# Nanobody substitutions against a pentapeptide repeat protein from Chlorogloeopsis fritschii

Target sequence: MIEGILEGCNMEGASLRNAGLGDSTIGDTNLRNANLEGCSGEISMINVELTGAVGFRPSIVFAGYRKLTLPDGRFIADWQTEEI

Starting nanobody, numbered sequentially along the chain: QVQLVESGGGLVQAGGSLRLSCAASGRNWDLYAMGWFRQAPGKEREIVGAIDGIGRRKYYADSVRGRVTISRDYAQNTVYLQMNSLKPEDTAVYYCAAKRGSYTRLESFTKGYEYWGQGTQVTVSS

The two are predicted to dock like this:
């Protein structure tokens, strides 16, 4: 289980498969082409790039999101302006 | 350079309202939770309320629940504390504070604040 902040990381292509994300916040992080299959937790994402990531589910960001680029390339300003 | 500056304090009659502001500068505050604390003479400093970096999760101390609202304006890097139905017991110096981290649990909002403002006095007369 991961709790805390991941900030300013380049995790392009990284495998987080089956990772327990806990109450993590991920910010300013490149997750292009990352594998998020099977991740669990109540996390938030601020300024995160997910283009091409696999296994992303909207429930992963239950805690909220701002400045989020989705796997299909769509950009969401925040959880209040557009649901995913 | 990092700075938190409170404003909006003053003298108010019981039952009145005040809005405190905390202007944050000197860095990107998007990942920071922001909190309001207060300290009355002879008492320990206590949390009043907090809001996470996303702005979705908020905490309020029991002593003020239902009477205060915390909000933030990301474009202006400003956090607000709206206080209504003020009581003499609310008289204190109010401090803005900031910390990094995920704040999805109640206890995460109350500890670990790294940056603090100078404080603004709120005085509630009976």
């Amino acid at each position: 289980m991961i709790e805390g902040i991941l900030e300013g990381c380049n995790m392009e292509g990284a495998s987080l498969r089956n990772a327990g994300l806990g109450d993590s916040t991920i910010g300013d992080t490149n997750l292009r082409n990352a594998n998020l299959e099977g991740c669990s937790g109540e996390i938030s994402m601020i300024n995160v790039e997910l283009t091409g990531a696999v296994g992303f589910r909207p429930s992963i960001v239950f805690a909220g999101y701002r400045k989020l680029t989705l796997p299909d390339g769509r950009f969401i300003a925040d959880w209040q302006t557009e649901e995913i | 350079q990092v700075q938190l500056v409170e404003s909006g304090g003053g003298l108010v009659q019981a039952g009145g309202s005040l809005r405190l502001s905390c202007a944050a500068s000197g860095r990107n505050w998007d990942l920071y939770a922001m909190g309001w604390f207060r300290q009355a003479p002879g008492k320990e400093r206590e949390i009043v309320g907090a809001i996470d970096g996303i702005g979705r999760r908020k905490y309020y101390a029991d002593s003020v629940r239902g009477r205060v609202t915390i909000s933030r304006d990301y474009a202006q890097n400003t956090v607000y504390l709206q206080m209504n139905s003020l009581k003499p017991e609310d008289t204190a110096v109010y401090y803005c504070a900031a910390k990094r981290g995920s704040y999805t649990r109640l206890e995460s909002f109350t500890k670990g604040y790294e940056y603090w403002g100078q404080g603004t006095q709120v005085t509630v007369s009976s």

All structures and binding effects described here were computed, and none was measured.

## Binder positions 103, 30 and 53

The first variant made Y103N in CDR3 of the starting nanobody, which could not be placed reliably on the target. Predicted binding hardly changed, and the substitution was set aside. N103 found no lasting contact.

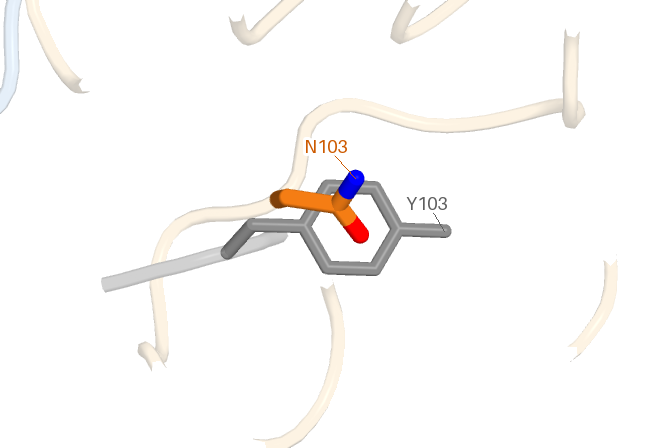
Y103N, with no target residue near enough to draw; close-ups show old side chains gray, new ones orange and target residues blue. Throughout, dashed lines are the polar contacts of just the one model drawn; the text follows the consensus of the predictions, so the two can differ.

D30T changed CDR1 of the same design, so the aspartate's partners were unknown. This variant was predicted to bind worse and was dropped. Losing the negative charge may have mattered, but it too lacked a dependable pose.

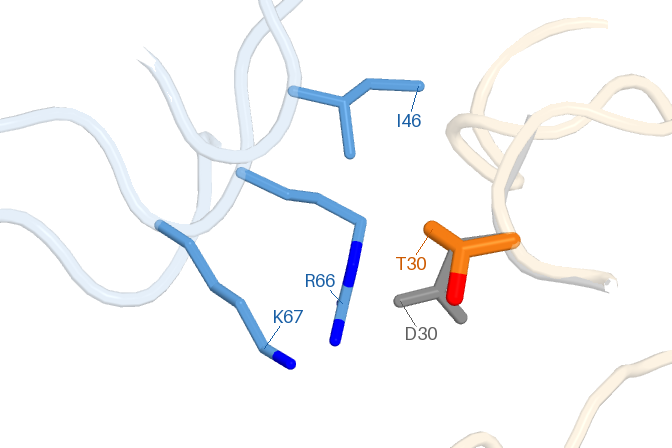
D30T with target I46, R66 and K67.

D30E+G53P+Y103N again began without known contacts. It was predicted to bind better and became the current lead. E30 formed salt bridges with target R66 and K67, P53 brushed target T25 and I46, and N103 had no consistent partner. Charge pairing and a proline-stiffened CDR2 were plausible contributors, though neither was tested alone.

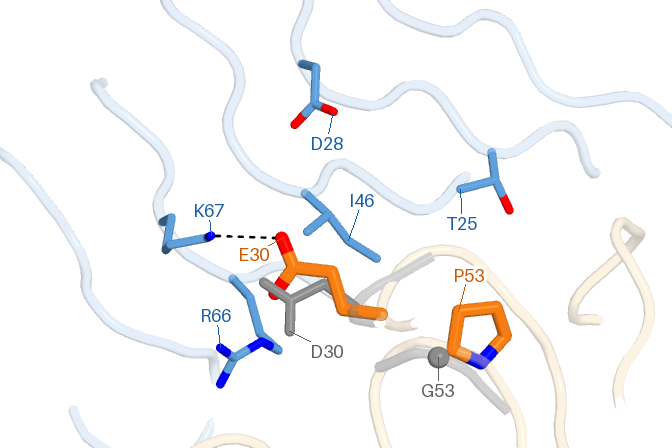
D30E and G53P with target T25, D28, I46, R66 and K67.

## Around target E3, I5, E7 and W79

In N28R+I54E+R105G+S108D, the original N28 had hydrogen-bonded to target E7, and I54 had nestled against target S44, I46, G64, Y65 and W79. R105 had paired with target E3, which S108 grazed. The variant was predicted to bind far worse, leaving the lead unchanged. No credible pose remained, perhaps because it put charge into a largely nonpolar site while removing a salt bridge.

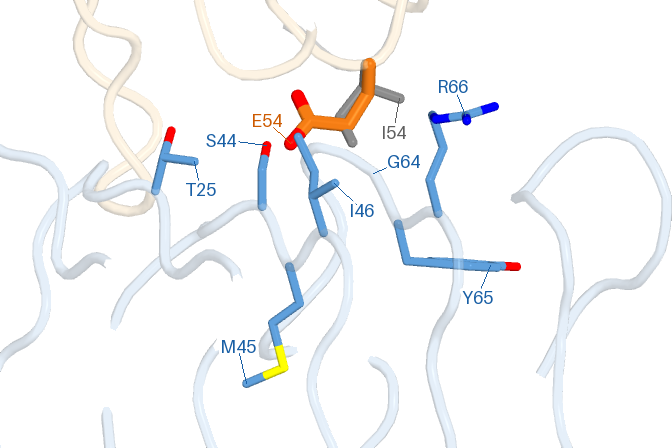
I54E, laid onto the earlier pose, with target S44, I46, Y65 and R66.

S102G removed a side chain that only skimmed target E3 and D23. It made little predicted difference and was not kept. G102 brushed target T25, apparently trading one marginal contact for another.

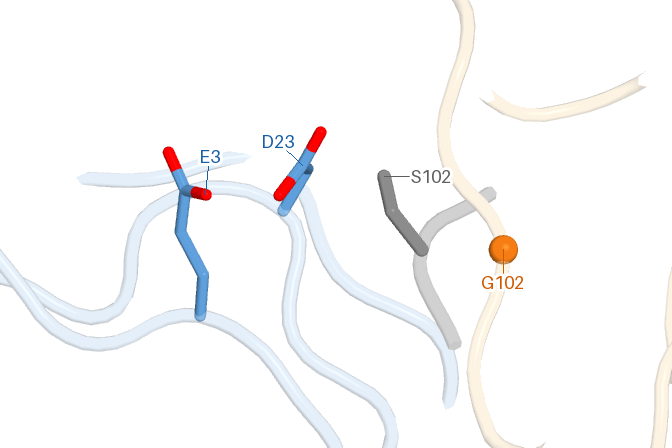
S102G with target E3 and D23.

Next came N28G+P53I+R100L+N103Y. Binder N28 and R100 had both engaged target E7, R100 also lay against target I5, P53 grazed target T25 and I46, and N103 was free. Predicted binding was far worse, and the lead stood. The model could no longer place the nanobody, possibly because both polar partners of E7 went along with the proline.

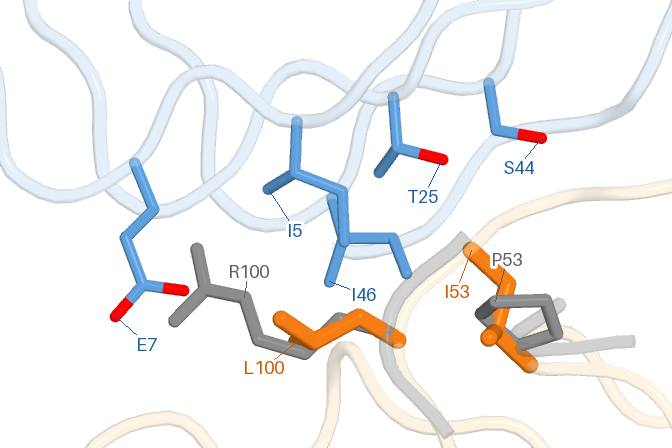
P53I and R100L with target I5, E7, T25 and I46.

P53W+I54S+R100M+S108N altered the light contacts of P53 and S108, the fit of I54 by target I46 and W79, and the hold of R100 on target I5 and E7. This variant was also predicted to bind far worse and was discarded. With no trustworthy pose, I could only suspect crowding at 53 and lost hydrophobic contact at 54.

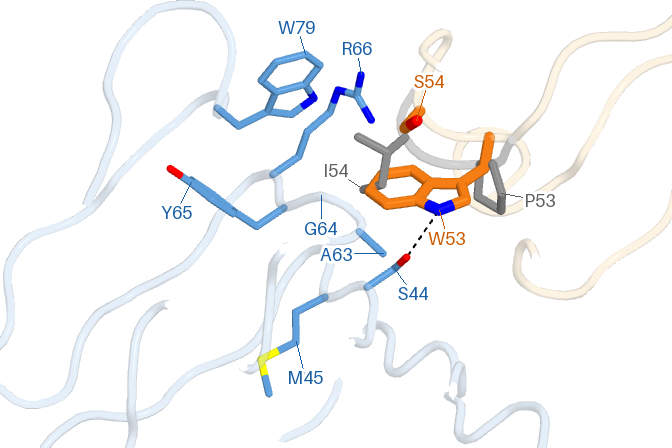
I54S and P53W with target S44, G64, Y65 and W79.

L31F enlarged a leucine resting on target I5, E7, G27 and I46. The prediction stayed about level, so the leucine remained. The ring also reached target D28, but binder N28 and R100 lost their bonds to E7, which may have cancelled any gain.

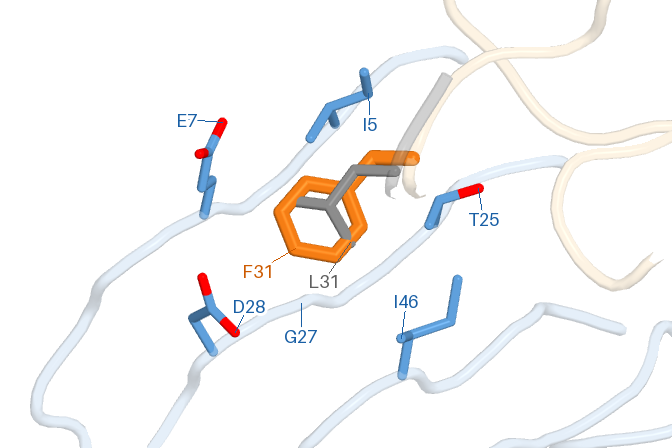
L31F with target I5, E7, G27, D28 and I46.

R100I replaced the arginine that lay against target I5 and paired with E7. Binding was predicted to be much the same, and the lead kept R100. Isoleucine preserved only the I5 contact, suggesting that the salt bridge was dispensable.

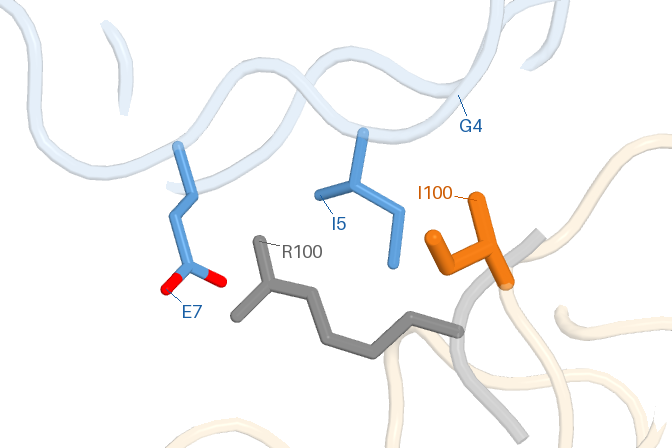
R100I with target G4, I5 and E7.

I54V trimmed the residue seated among target S44, I46, G64, Y65 and W79. Predicted to bind better, it became the current lead. V54 gave up S44 but reached target R66 and made a backbone hydrogen bond to W79, while binder R100 lost its salt bridge. The smaller side chain probably let CDR2 settle closer.

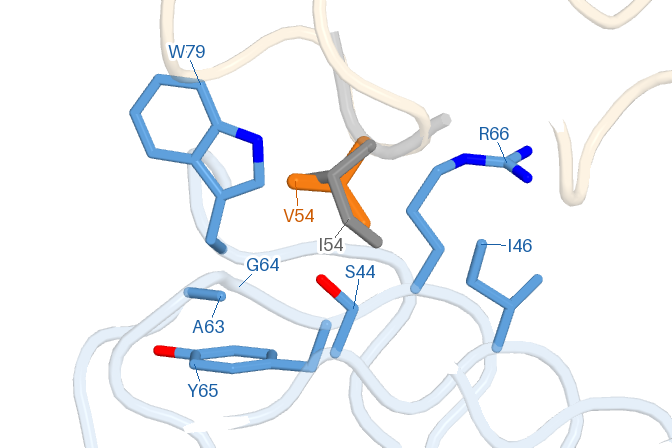
I54V with target I46, G64, Y65, R66 and W79.

## CDR1 and the surface around target D23

Before L31V+R57S+N103H+T104S, L31 had covered target I5, E7, T25, G27 and I46. R57 had brushed target F62 and A63, N103 had grazed target D23, and T104 had hydrogen-bonded to it. The variant was predicted to bind worse and was not adopted. S104 kept that bond and H103 still grazed D23, but S57 lost contact and V31 reached only I5 and T25. Reduced coverage at 31 seemed the likeliest cost.

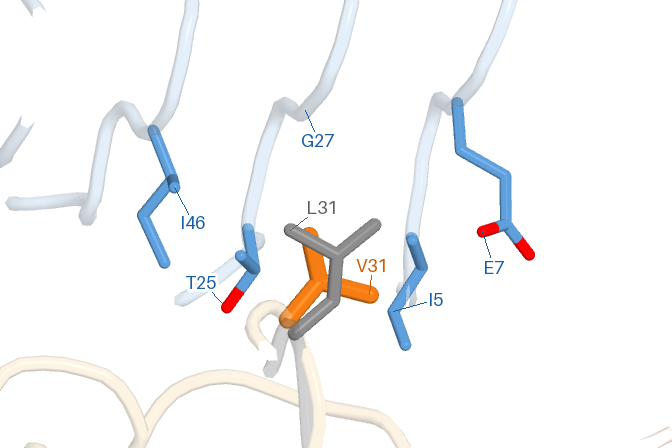
L31V with target I5, E7, T25, G27 and I46.

N28S+L31D+Y32R+V54Y changed the CDR1 residues over target I5 and E7, plus the valine beside target I46 and W79. The prediction was for far worse binding, so the lead held. No reliable pose emerged. Charges on the nonpolar CDR1 contact and a bulky ring at 54 were both plausible causes.

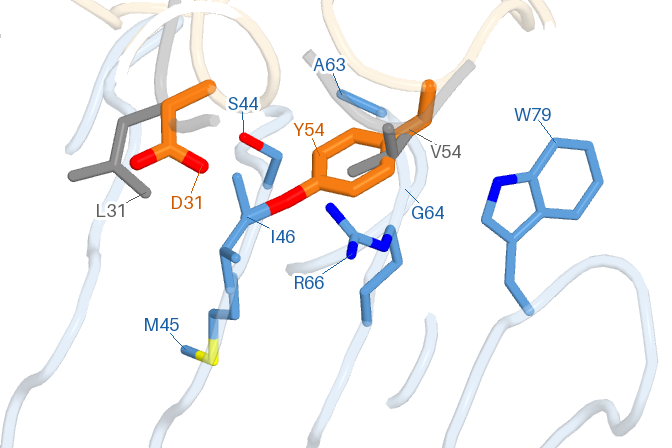
V54Y and L31D with target I46, G64, R66 and W79.

L31F+K99R+F109L+G112N revisited the leucine spanning target I5 to I46, along with CDR3 residues that had no regular partners. It was predicted to bind better and took over as the current lead. F31 added target D28, while the other new side chains stayed clear of the target. Binder N103 gained hydrogen bonds to target D23 and S24, and T104 a backbone bond to D23. Since L31F alone had been neutral earlier, the CDR3 substitutions may have helped by reshaping their loop.

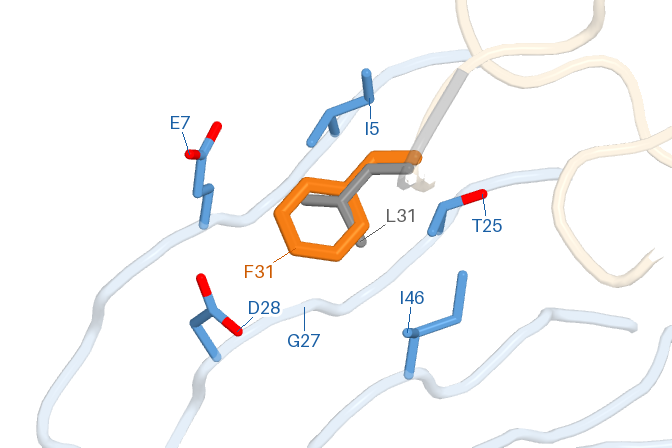
L31F with target I5, E7, T25, G27, D28 and I46.

S102G was then tried on this lead, where the serine just reached target D23. This time the variant was predicted to bind better, making it the current lead. G102 formed a backbone hydrogen bond to D23, and binder N103 gained bonds to the D23 backbone and target T25. Binder T104 lost a bond to D23, and R105 its salt bridge to target E3. Glycine's flexibility likely paid off only once the loop lay close to D23.

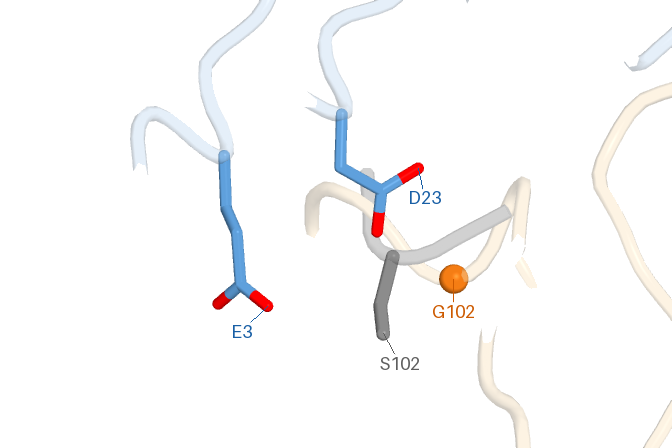
S102G with target E3 and D23.

## Binder position 55 and the CDR1 and CDR3 contacts

Y32E+G55N+T104F replaced a tyrosine against target I5, a glycine skimming target W79, and a threonine that touched target E42 and bonded to D23 through its backbone. The variant was predicted to bind far worse and was rejected. E32 only grazed I5, N55 brushed target W79 and Q80, and F104 disengaged. Binder N28 also lost its bond to target E7, and R99 a salt bridge it had made with target E3, so the damage looked widespread.

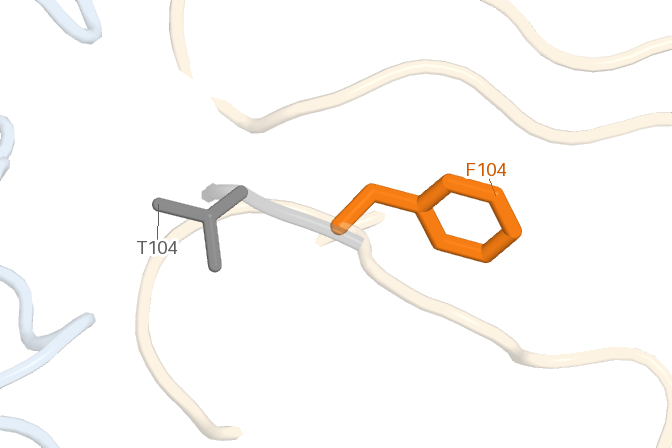
T104F, with the old binder laid onto the new pose and no target residue near enough to draw.

For N28I+F31V+Y32F+G101N, the old contacts were N28's bond to target E7, F31's broad footprint, Y32 against target I5, and G101's faint touch on target E3 and D23. Far worse binding was predicted, and the lead stayed. I28 touched E7 without hydrogen bonding, V31 again reached only target I5 and T25, and F32 kept I5. N101 bonded to the D23 backbone, but binder G102 lost its bond to D23. The weakened CDR1 contact probably contributed.

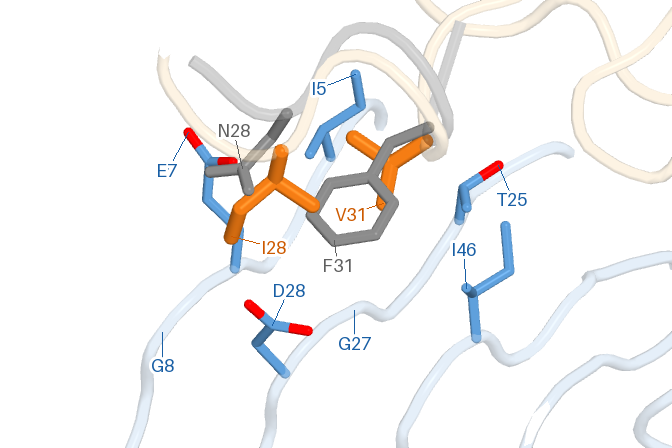
F31V and N28I with target I5, E7, T25, G27, D28 and I46.

G55L added a side chain where glycine had only brushed target W79. That alone was predicted to make binding far worse, and glycine was retained. L55 still only brushed W79, yet binder N28 and T104 lost bonds to target E7 and D23. The local contacts did not explain this; CDR2 may have needed a backbone shape that glycine adopts most easily.

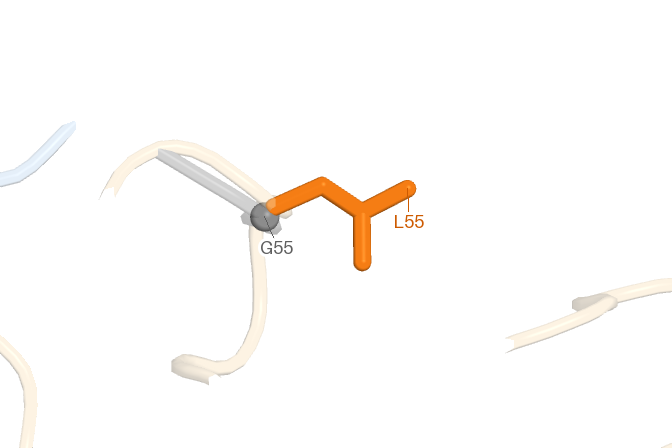
G55L, with no target residue near enough to draw.

G101R+G102Q+N103Y+T104H rewrote the stretch along target D23, where G101 touched lightly, G102 and T104 made backbone bonds, and N103 hydrogen-bonded to target D23, S24, T25 and S44. It was predicted to bind worse and was passed over. R101 formed a salt bridge with D23, and Q102 bonded to D23 and T25. However, Y103 merely grazed D23, H104 disengaged, and binder F31 and Y32 left target I5. The new bonds apparently could not repay those losses.

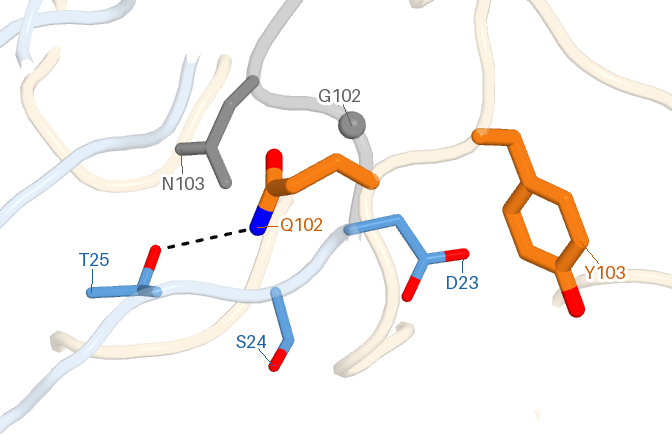
N103Y and G102Q, with the old binder laid onto the new pose, beside target D23, S24 and T25.

N103Y+R105S+T110A exchanged that same hydrogen-bonding asparagine and two residues without lasting contacts. The variant was predicted to bind far worse and was not carried forward. Y103 again only grazed target D23, binder G102 lost its backbone bond, and S105 and A110 stayed free. Tyrosine probably could not replace the compact amide's network, although the other substitutions may have added to the loss.

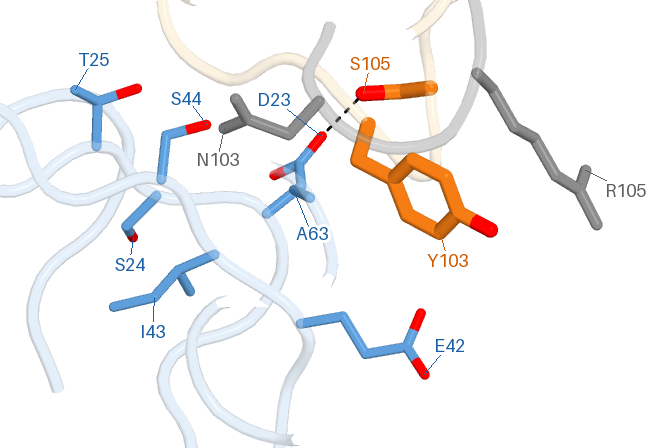
N103Y and R105S with target D23, S24, T25, S44 and A63.

## The whole interface

The best design carried D30E+L31F+G53P+I54V+K99R+S102G+Y103N+F109L+G112N. It was predicted to bind far better than the start, with a confidently modelled interface.

Final sequence: QVQLVESGGGLVQAGGSLRLSCAASGRNWEFYAMGWFRQAPGKEREIVGAIDPVGRRKYYADSVRGRVTISRDYAQNTVYLQMNSLKPEDTAVYYCAARRGGNTRLESLTKNYEYWGQGTQVTVSS

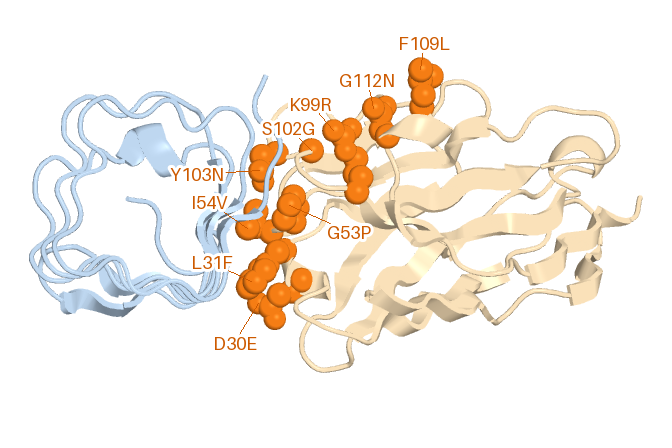
The final complex, with the target pale blue, the binder pale orange and side chains that differ from the start as orange spheres.

In CDR1, the predictions favored an acidic residue at 30 facing target R66 and K67, and a large hydrophobic residue, leucine or phenylalanine, at 31 across target I5, T25, G27 and I46. Beside these, binder N28 hydrogen-bonded to target E7 and Y32 covered target I5. In CDR2, they favored valine at 54 against target I46, Y65 and W79, followed by glycine at 55.

In CDR3, they favored glycine at 102 and asparagine at 103, which together with the T104 backbone made hydrogen bonds around target D23. Binder R99 paired with target E3, while position 100 tolerated isoleucine against target I5.

The clearest things to avoid were leucine at 55 and threonine at 30, each unfavorable alone. Valine or aspartate at 31, charge at 32, polar or bulky residues at 54, and rings at 103 or 104 also accompanied worse predicted binding, but only in combinations, so their individual costs remained uncertain.